Tuning a minibinder against an immunity 22 family protein

The target is an immunity 22 family protein from Tenacibaculum, possibly a single domain of it: MIKLGKVSLWIGNFKSKEDLNSFIEEKYDEEGDVSSEFMSFLKVEFLDNQFQEVDFYQGLSTKQEVFEGFSYVESFIKSIPDLDWENNNSIILIYNFEYTPLRRQKGKIQFIDVYDYVED

The starting design is an 83-residue minibinder: RRERERELRELLERVFSSEEIREAFREYQEEANRIRRARRGARGRGGGRFTLQSLRNFLVYHVKPLDPELAAEIKRVFRAVLQ

Co-folded model of the target and the binder:
């Protein structure tokens, strides 16, 4: 659901950067409606890729290293729990979006939570 | 070809005659720009740029709850131009 001031976070373990890119790649049907493997996994009809920030990181083991450089991240990084960063390699953030998780979320990514972010 | 583009232009003039749609679009663009400018460092991947496809998705999202027939028309007209 579009929600100003919210940011939704996923963490993942992909075989490669190309595998991650394929997962989030948008495709369009004959009517022009967008889909992606990511959208299908979430069971959402719309995600705006202008508000999506994604990183394929390698060899990082601290929250500070993993989240360096994301938009407004200083305003919400303290709320993110310390997770198993070194056994994962991908971050997906969707800004201005409040995801409501489904019961069965097993796959390449794991939904963590929705956070409040603050613009400077 | 020119006919498709003219049909799109006329549709956009009709849709954007709504102050509600104009205000929503302005806010949408301002928010996207602010988030894009807030990114630091080269490692993270930011989102895509605003495109004609982005405009189509925005309009369908905002119009569909209010006027499903107009939303269907938006899809048809954009499909002709995007393909």
């Amino acid at each position: 659901m579009i929600k100003l001031g919210k940011v939704s976070l996923w963490i993942g373990n992909f075989k490669s950067k190309e595998d991650l890119n394929s997962f989030i790649e948008e495709k369009y049907d004959e009517e022009g409606d967008v889909s992606s493997e990511f959208m299908s996994f979430l069971k959402v009809e719309f995600l705006d890729n202008q508000f999506q920030e994604v990183d394929f990181y390698q060899g990082l083991s601290t929250k500070q290293e993993v989240f360096e450089g994301f938009s407004y991240v200083e305003s919400f990084i303290k709320s993110i729990p310390d997770l198993d960063w070194e056994n994962n390699n991908s971050i997906i953030l969707i800004y201005n979006f409040e995801y409501t998780p489904l019961r069965r979320q097993k796959g390449k990514i794991q939904f963590i939570d929705v956070y409040d972010y603050v613009e400077d | 070809r020119r006919e498709r583009e003219r049909e799109l232009r006329e549709l956009l003039e009709r849709v954007f005659s709504s102050e509600e749609i104009r205000e929503a679009f302005r806010e949408y663009q301002e928010e996207a720009n602010r988030i894009r400018r807030a990114r630091r460092g080269a490692r993270g991947r930011g989102g895509g740029r605003f495109t004609l496809q982005s405009l189509r998705n925005f309009l369908v999202y905002h119009v569909k709850p209010l006027d499903p027939e107009l939303a269907a028309e938006i899809k048809r007209v954009f499909r002709a131009v995007l393909q």

The site mixes aromatic and acidic side chains. Binder helix 2 lies against target F51, Y72 and Y95, and the loop after it passes target E53, D55 and E74. Helix 3 reaches target I2 and F46, while helices 3 and 4 both meet the stretch from target E30 to D33.

All structures here are models, and computation, not experiment, decides whether a change strengthens, weakens or maintains binding. Each step makes a few swaps in the working design, the best so far, and is compared with it. Swaps always refer to the binder, and target residues are labelled as such.

The first step, G47E+F50H+Y61A, ranks worse. Alanine at 61 cannot reach target I2 and F46, which the tyrosine covers. In the loop, position 47 loses its backbone hydrogen bond to target Q52, and histidine at 50 rests on target N49 instead of Q50. Any of these could contribute, and the starting design stays.

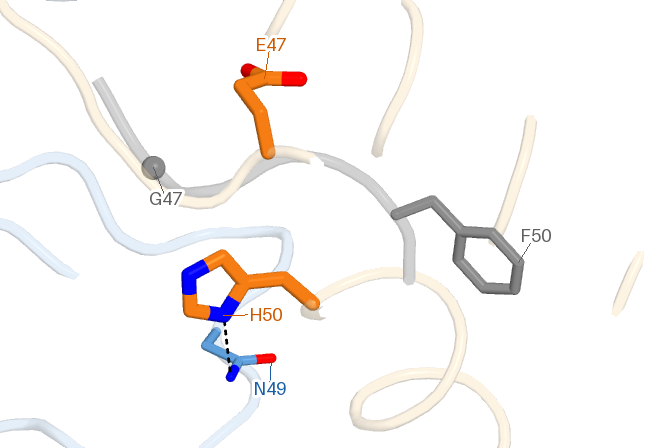
F50H and G47E near target N49, with the old binder laid onto the new pose, old side chains gray, new ones orange and target residues blue. Here and below, any dashes link polar atoms that lie close in one sampled model; some don't hold up in repeat predictions, and the text doesn't count them.

With R39Q+G46N, predicted binding is weaker. Glutamine at 39 still hydrogen-bonds to target E53, but it has no charge to form arginine's salt bridge, and the backbone bond to target S71 goes too. N46 only grazes the target, so there is little to offset the loss.

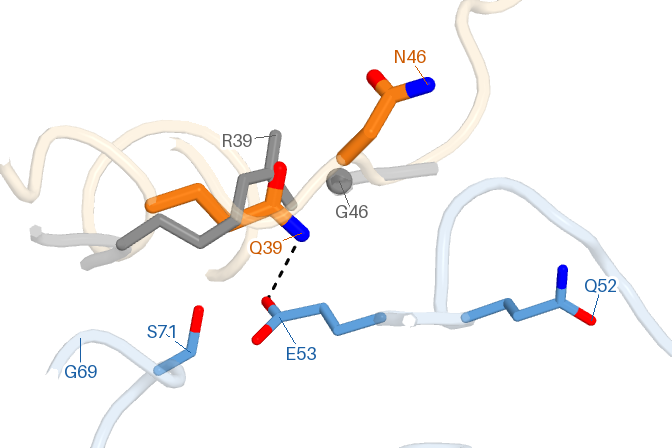
R39Q and G46N with target Q52, E53, G69 and S71.

R45G+F50Y+R79K leaves the ranking about level and is not kept. Removing R45 takes a positive charge away from target K17 but gives up a backbone bond to target V54. Tyrosine at 50 sits on target Q50 as phenylalanine does, and K79 hydrogen-bonds to the backbone of target E30. Small gains and losses may be cancelling.

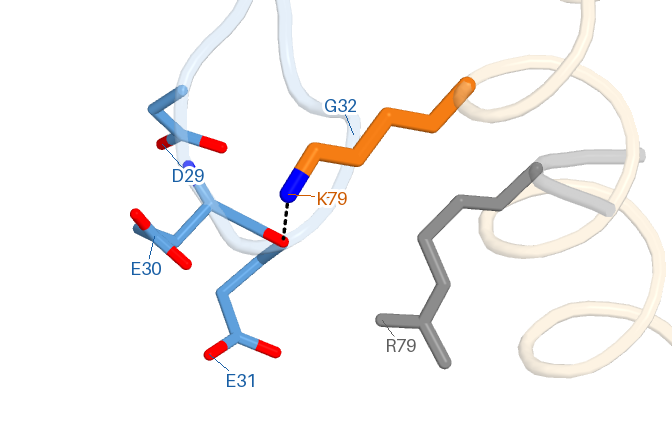
R79K beside target D29 through G32.

Next comes A32L+I35L, and the modelled interaction gets stronger. L32 meets the same target Q50 and F51 as alanine, with more hydrocarbon to bury. L35 keeps isoleucine's contacts with target F51 and Y95 and adds target Y72. Fuller packing against these aromatic rings probably explains the gain, though neither swap is tested alone. Both enter the working design.

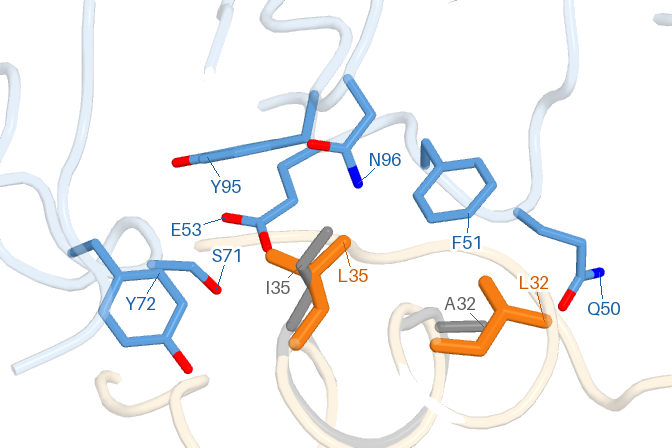
I35L and A32L among target Q50, F51, Y72 and Y95.

R43F+N57H is computed to be unfavorable. The phenylalanine spreads over target E53, D55, G69 and F70, but sacrifices arginine's salt bridge to target D55. Histidine at 57 leaves target F46 for target E26 and V34. A ring laid against acidic residues may be a poor trade for a charge pair, however much it touches.

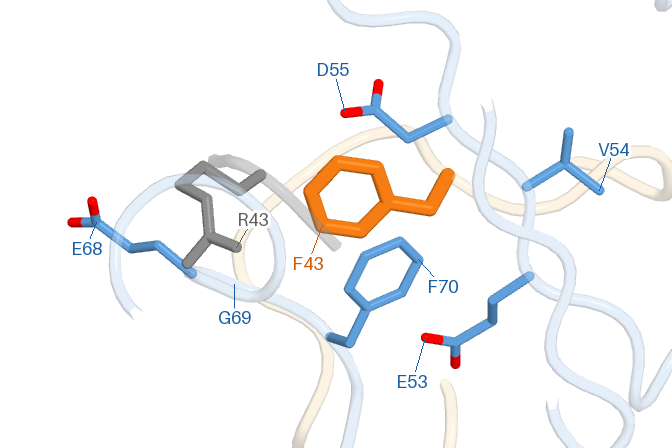
R43F near target E53, D55, G69 and F70, with the old binder laid onto the new pose.

L35K+R39V also ranks worse. Lysine at 35 makes a salt bridge to target E53 but loses target Y72, and it brings a charge to the aromatic patch. Valine at 39 is too short and nonpolar to keep arginine's hold on target E53. The salt bridge has in effect moved, apparently at the expense of hydrophobic packing.

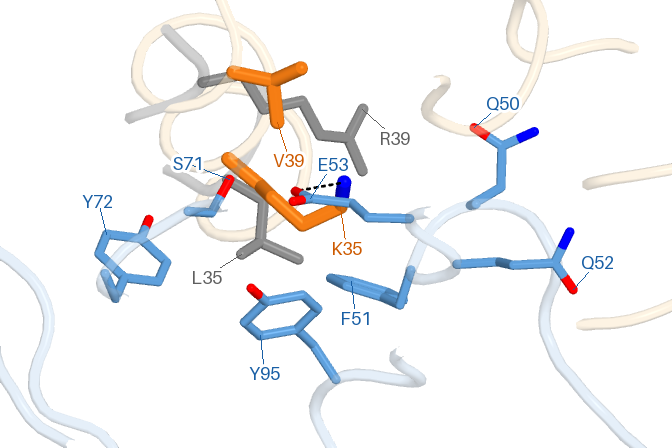
L35K and R39V with target F51, E53, Y72 and Y95.

After L32P+R56F, predicted binding is far weaker. The model cannot place the binder with confidence, so there are no new contacts to read. Proline lacks the backbone NH that a helix needs and could distort helix 2, where L32 rests on target F51. Phenylalanine cannot reproduce the salt bridge from R56 to target D33. Either could be responsible.

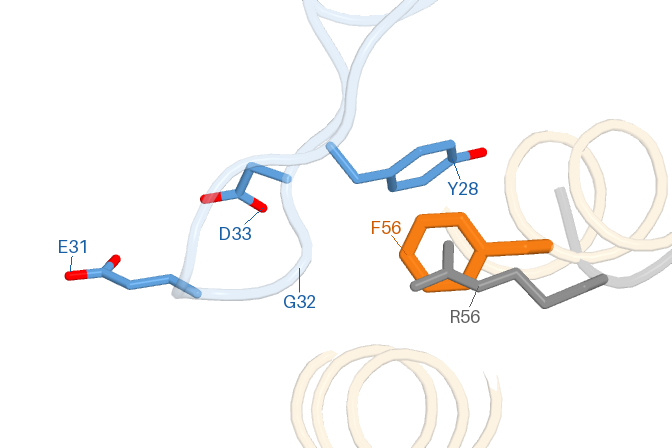
R56F with target Y28, E31, G32 and D33.

E31W+L35P+K75Q ranks far worse. The binder shifts on the target, and although the tryptophan finds target F51, Y95 and N96, proline at 35 loses nearly all of leucine's aromatic packing. Glutamine at 75 gives up salt bridges to target E31 and D33. A proline within the helix is a likely culprit, so this step says little about tryptophan on its own.

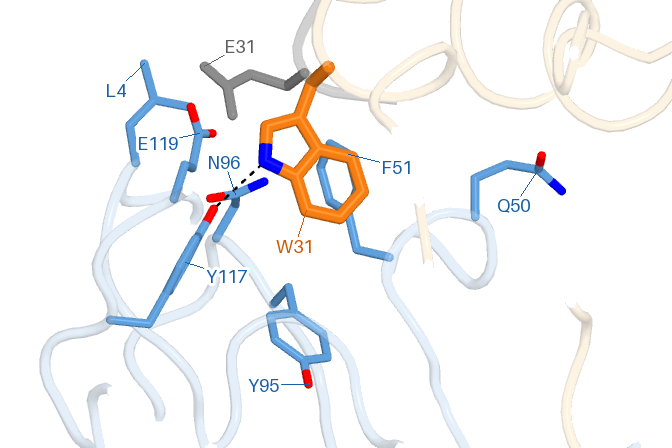
E31W among target F51, Y95, N96, Y117 and E119.

The modelled interaction gets much weaker with L35Q+F50Y. Glutamine keeps all of leucine's neighbors and even adds a hydrogen bond to target E53, so the contacts alone do not explain the drop. Position 50 hardly touches the target, and F50Y has already appeared in a neutral step. Suspicion therefore falls on L35Q: burying a polar amide among aromatic rings probably costs more in lost contact with water than it returns.

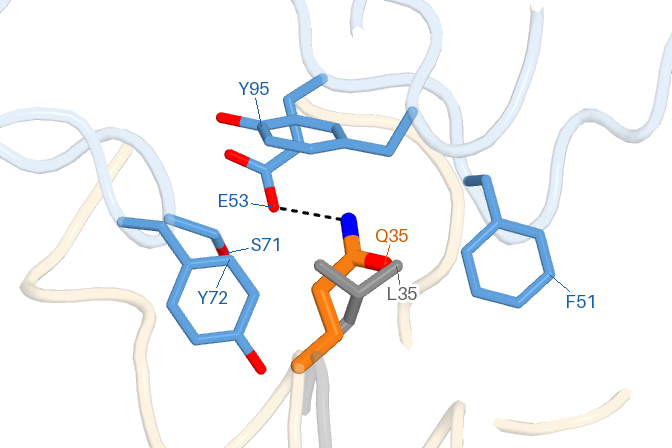
L35Q with target F51, E53, S71, Y72 and Y95.

R40K+S54A is computed to be favorable. In the working design R40 only brushes target G69, whereas K40 makes a backbone hydrogen bond to it and a salt bridge to target E74, restoring links the starting design has. Alanine at 54 settles against target Q50, and L35 and R39 regain backbone bonds to target S71. The end of helix 2 seems better seated, and both swaps are carried forward.

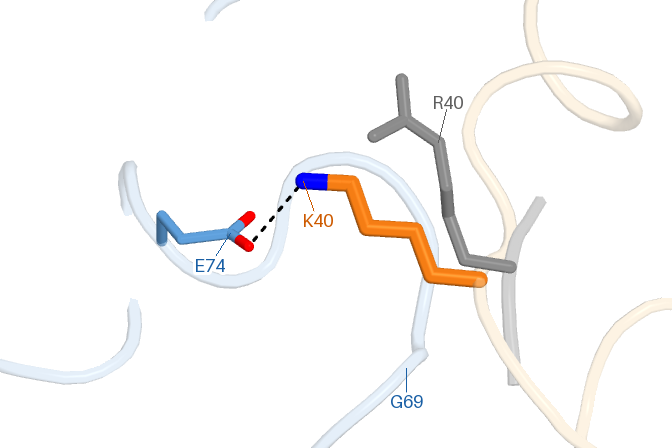
R40K with target G69 and E74.

E7A+T51S+P65E ranks worse. Positions 7 and 65 have no lasting contact with the target before or after, and position 51 loses only a glancing touch on target Q50. Elsewhere, L35 stops packing against target S71. The direct contacts offer little explanation, and the effect may run through the binder's own shape or charge.

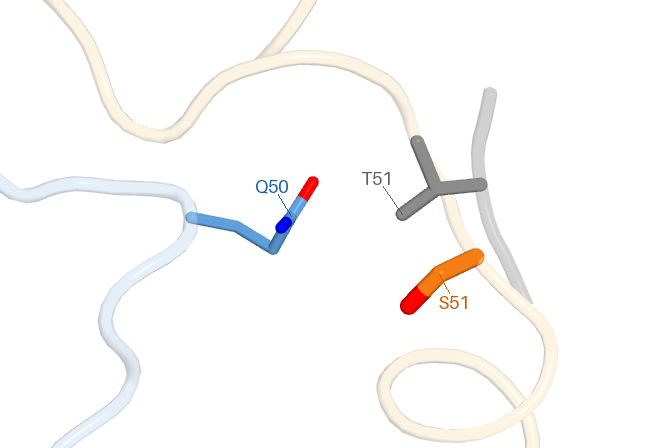
T51S near target Q50.

For T51S+Y61S, predicted binding is again weaker. Serine at 61, like alanine earlier, leaves target I2 and F46 uncovered, and N57 loses its hydrogen bond to target D48. That suggests a need for a large side chain at 61, although T51S is shared with the previous step and may carry some of the cost.

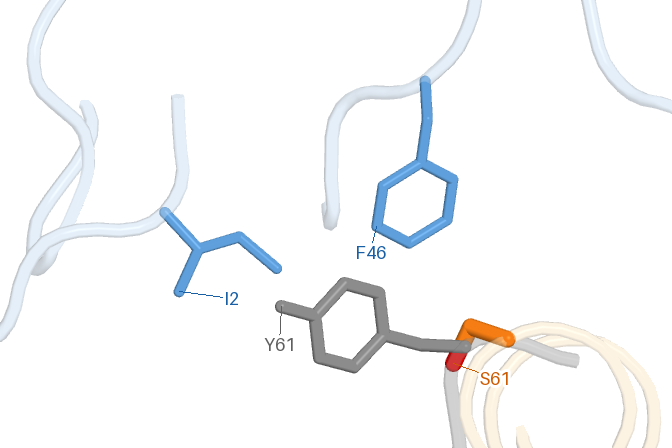
Y61S with target I2 and F46.

Y28W+A54E+R56I ranks far worse, leaving no reliable model of the complex. In the working design, binder Y28 hydrogen-bonds to target D48 and lies against target F51, A54 touches target Q50, and R56 bonds to the backbone of target G32. Tryptophan removes the hydroxyl, glutamate adds bulk and negative charge near an acidic surface, and isoleucine has no side-chain hydrogen-bond donor. Their shares cannot be separated.

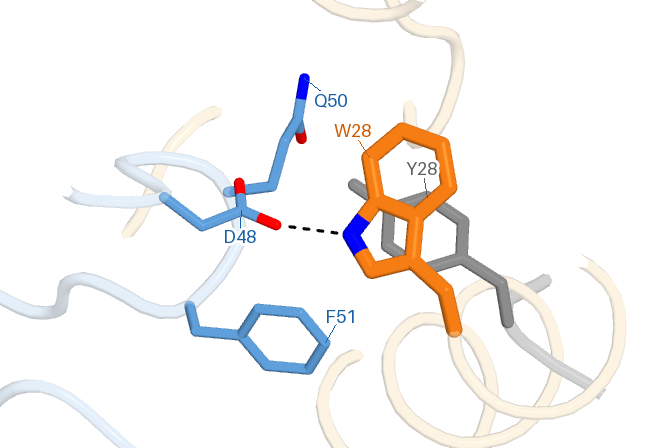
Y28W with target D48, Q50 and F51.

With R37E+F50Y+R79K, the modelled interaction gets stronger, and all three swaps join the working design. Positions 37 and 50 make no persistent target contact. K79 keeps arginine's packing on target Y28 and G32 and its bond to the backbone of target D29, so the contacts do not account for the gain. R37E might help by easing repulsion in an arginine-rich part of the binder. F50Y and R79K appeared earlier in a neutral step, but the different background prevents crediting R37E alone.

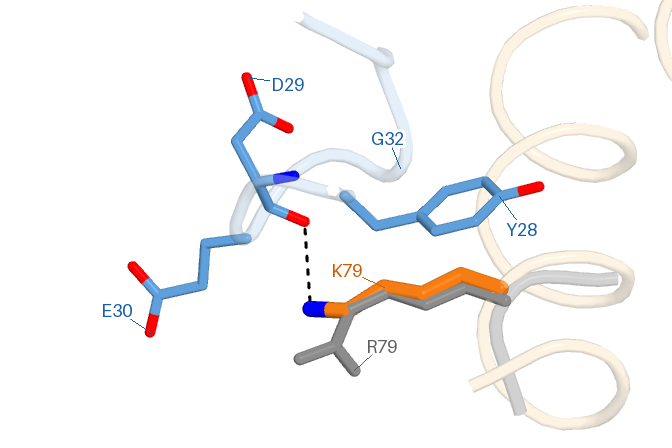
R79K with target Y28, D29, E30 and G32.

A38Y+Y61L is computed to be unfavorable. Tyrosine at 38 adds target F70 to alanine's contacts with target S71 and Y72, but binder E31 loses its hydrogen bonds to target N96 and Y117. The larger ring may be nudging helix 2 out of place. Leucine at 61 still reaches target I2 and F46, though it may cover them less well than tyrosine.

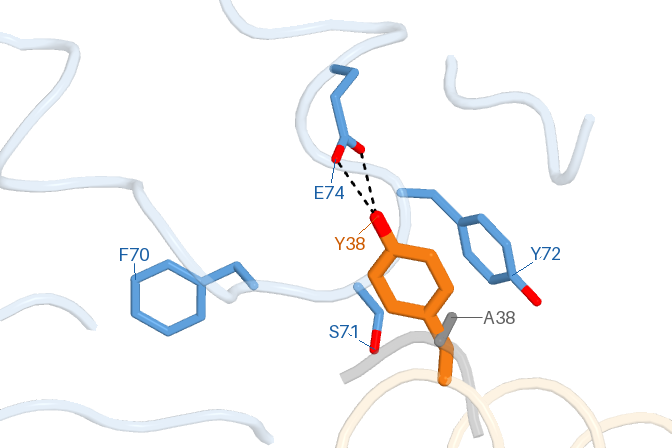
A38Y with target F70, S71, Y72 and E74.

Predicted binding is far weaker for G41R+Y61S. Arginine at 41 finds no partner on the target, and serine at 61 keeps target F46 but loses target I2. The binder shifts, and N57 lets go of target D48, as in the earlier step with Y61S. Replacing a flexible loop glycine may add to the damage.

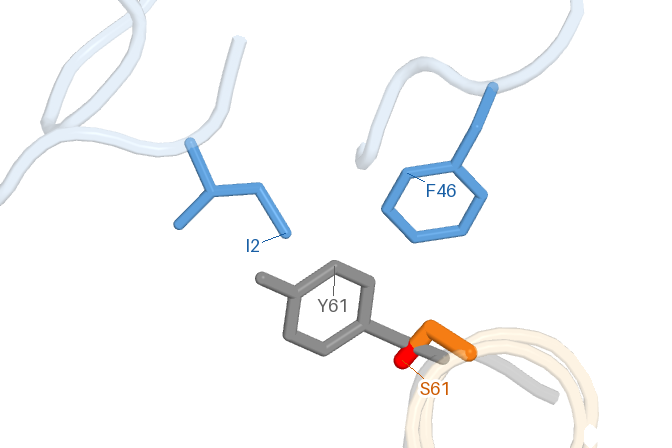
Y61S beside target I2 and F46.

Q53E+K64M ranks about the same, so the working design stands. Position 53 only skims target N49 and Q50 with either side chain, and position 64 makes no stable contact. Both appear peripheral enough to tolerate these changes in charge.

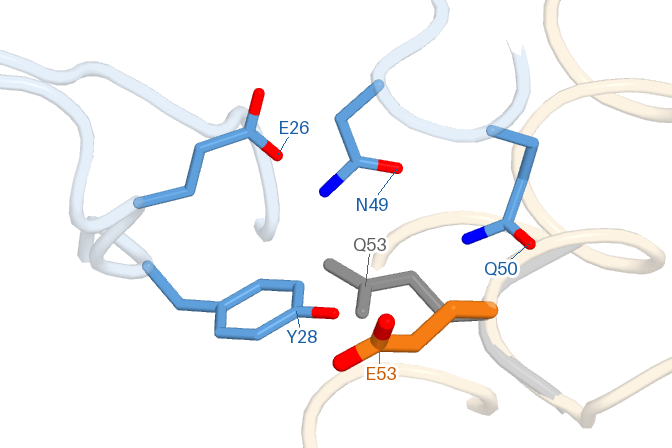
Q53E near target E26, Y28, N49 and Q50.

R2A+R26A leaves predicted binding essentially unchanged and is not adopted. Neither the arginines nor the alanines engage the target, which fits the lack of effect.

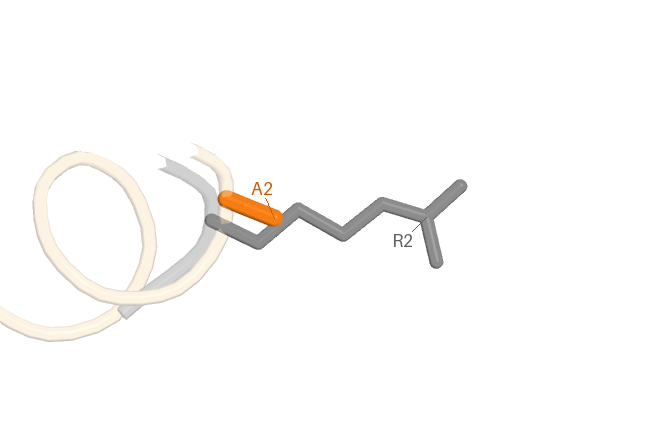
R2A, with no target residue close enough to draw.

The best design overall carries A32L+I35L+R37E+R40K+F50Y+S54A+R79K. It ranks far better than the start, and its interface is predicted with confidence. Its sequence is: RRERERELRELLERVFSSEEIREAFREYQEELNRLREARKGARGRGGGRYTLQALRNFLVYHVKPLDPELAAEIKRVFKAVLQ

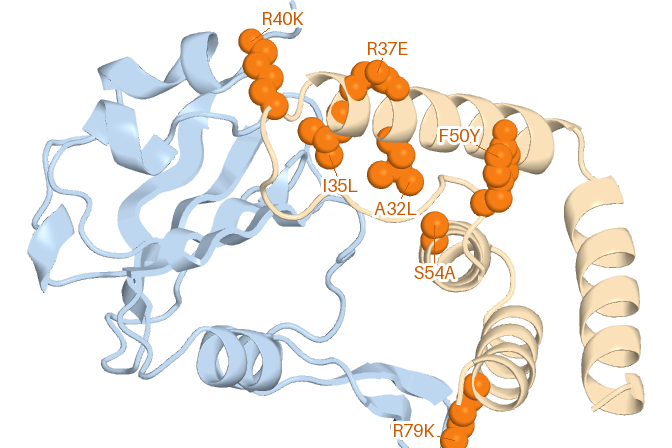
The final complex, with the target pale blue, the binder pale orange and side chains that differ from the start shown as orange spheres.

Against this target, the predictions favor an unbroken helix 2 that lays hydrophobic side chains on target F51, Y72 and Y95. Leucines at binder positions 32 and 35 suit that patch, while designs with proline at either position, or lysine or glutamine at 35, rank lower. Around this core, the best design has Y28 bonding to target D48, E31 bonding to target N96 and Y117, and small alanines at 38 and 54. A second anchor is Y61 on target I2 and F46, supported by N57 on target D48. Every design that replaces this tyrosine ranks worse, though always with other swaps present.

At the acidic edges, the predictions favor long, positive side chains: R34 by target E119, R39 by target E53, K40 by target E74, and K75 by target D33, with R56 and K79 hydrogen-bonding to the nearby target backbone. Because swaps come in groups, these preferences are inferences. The changes to avoid are those that break the helix, bury polar groups in the aromatic patch, shrink Y61 or strip positive charge from the contact edges, even when they appear to add contacts.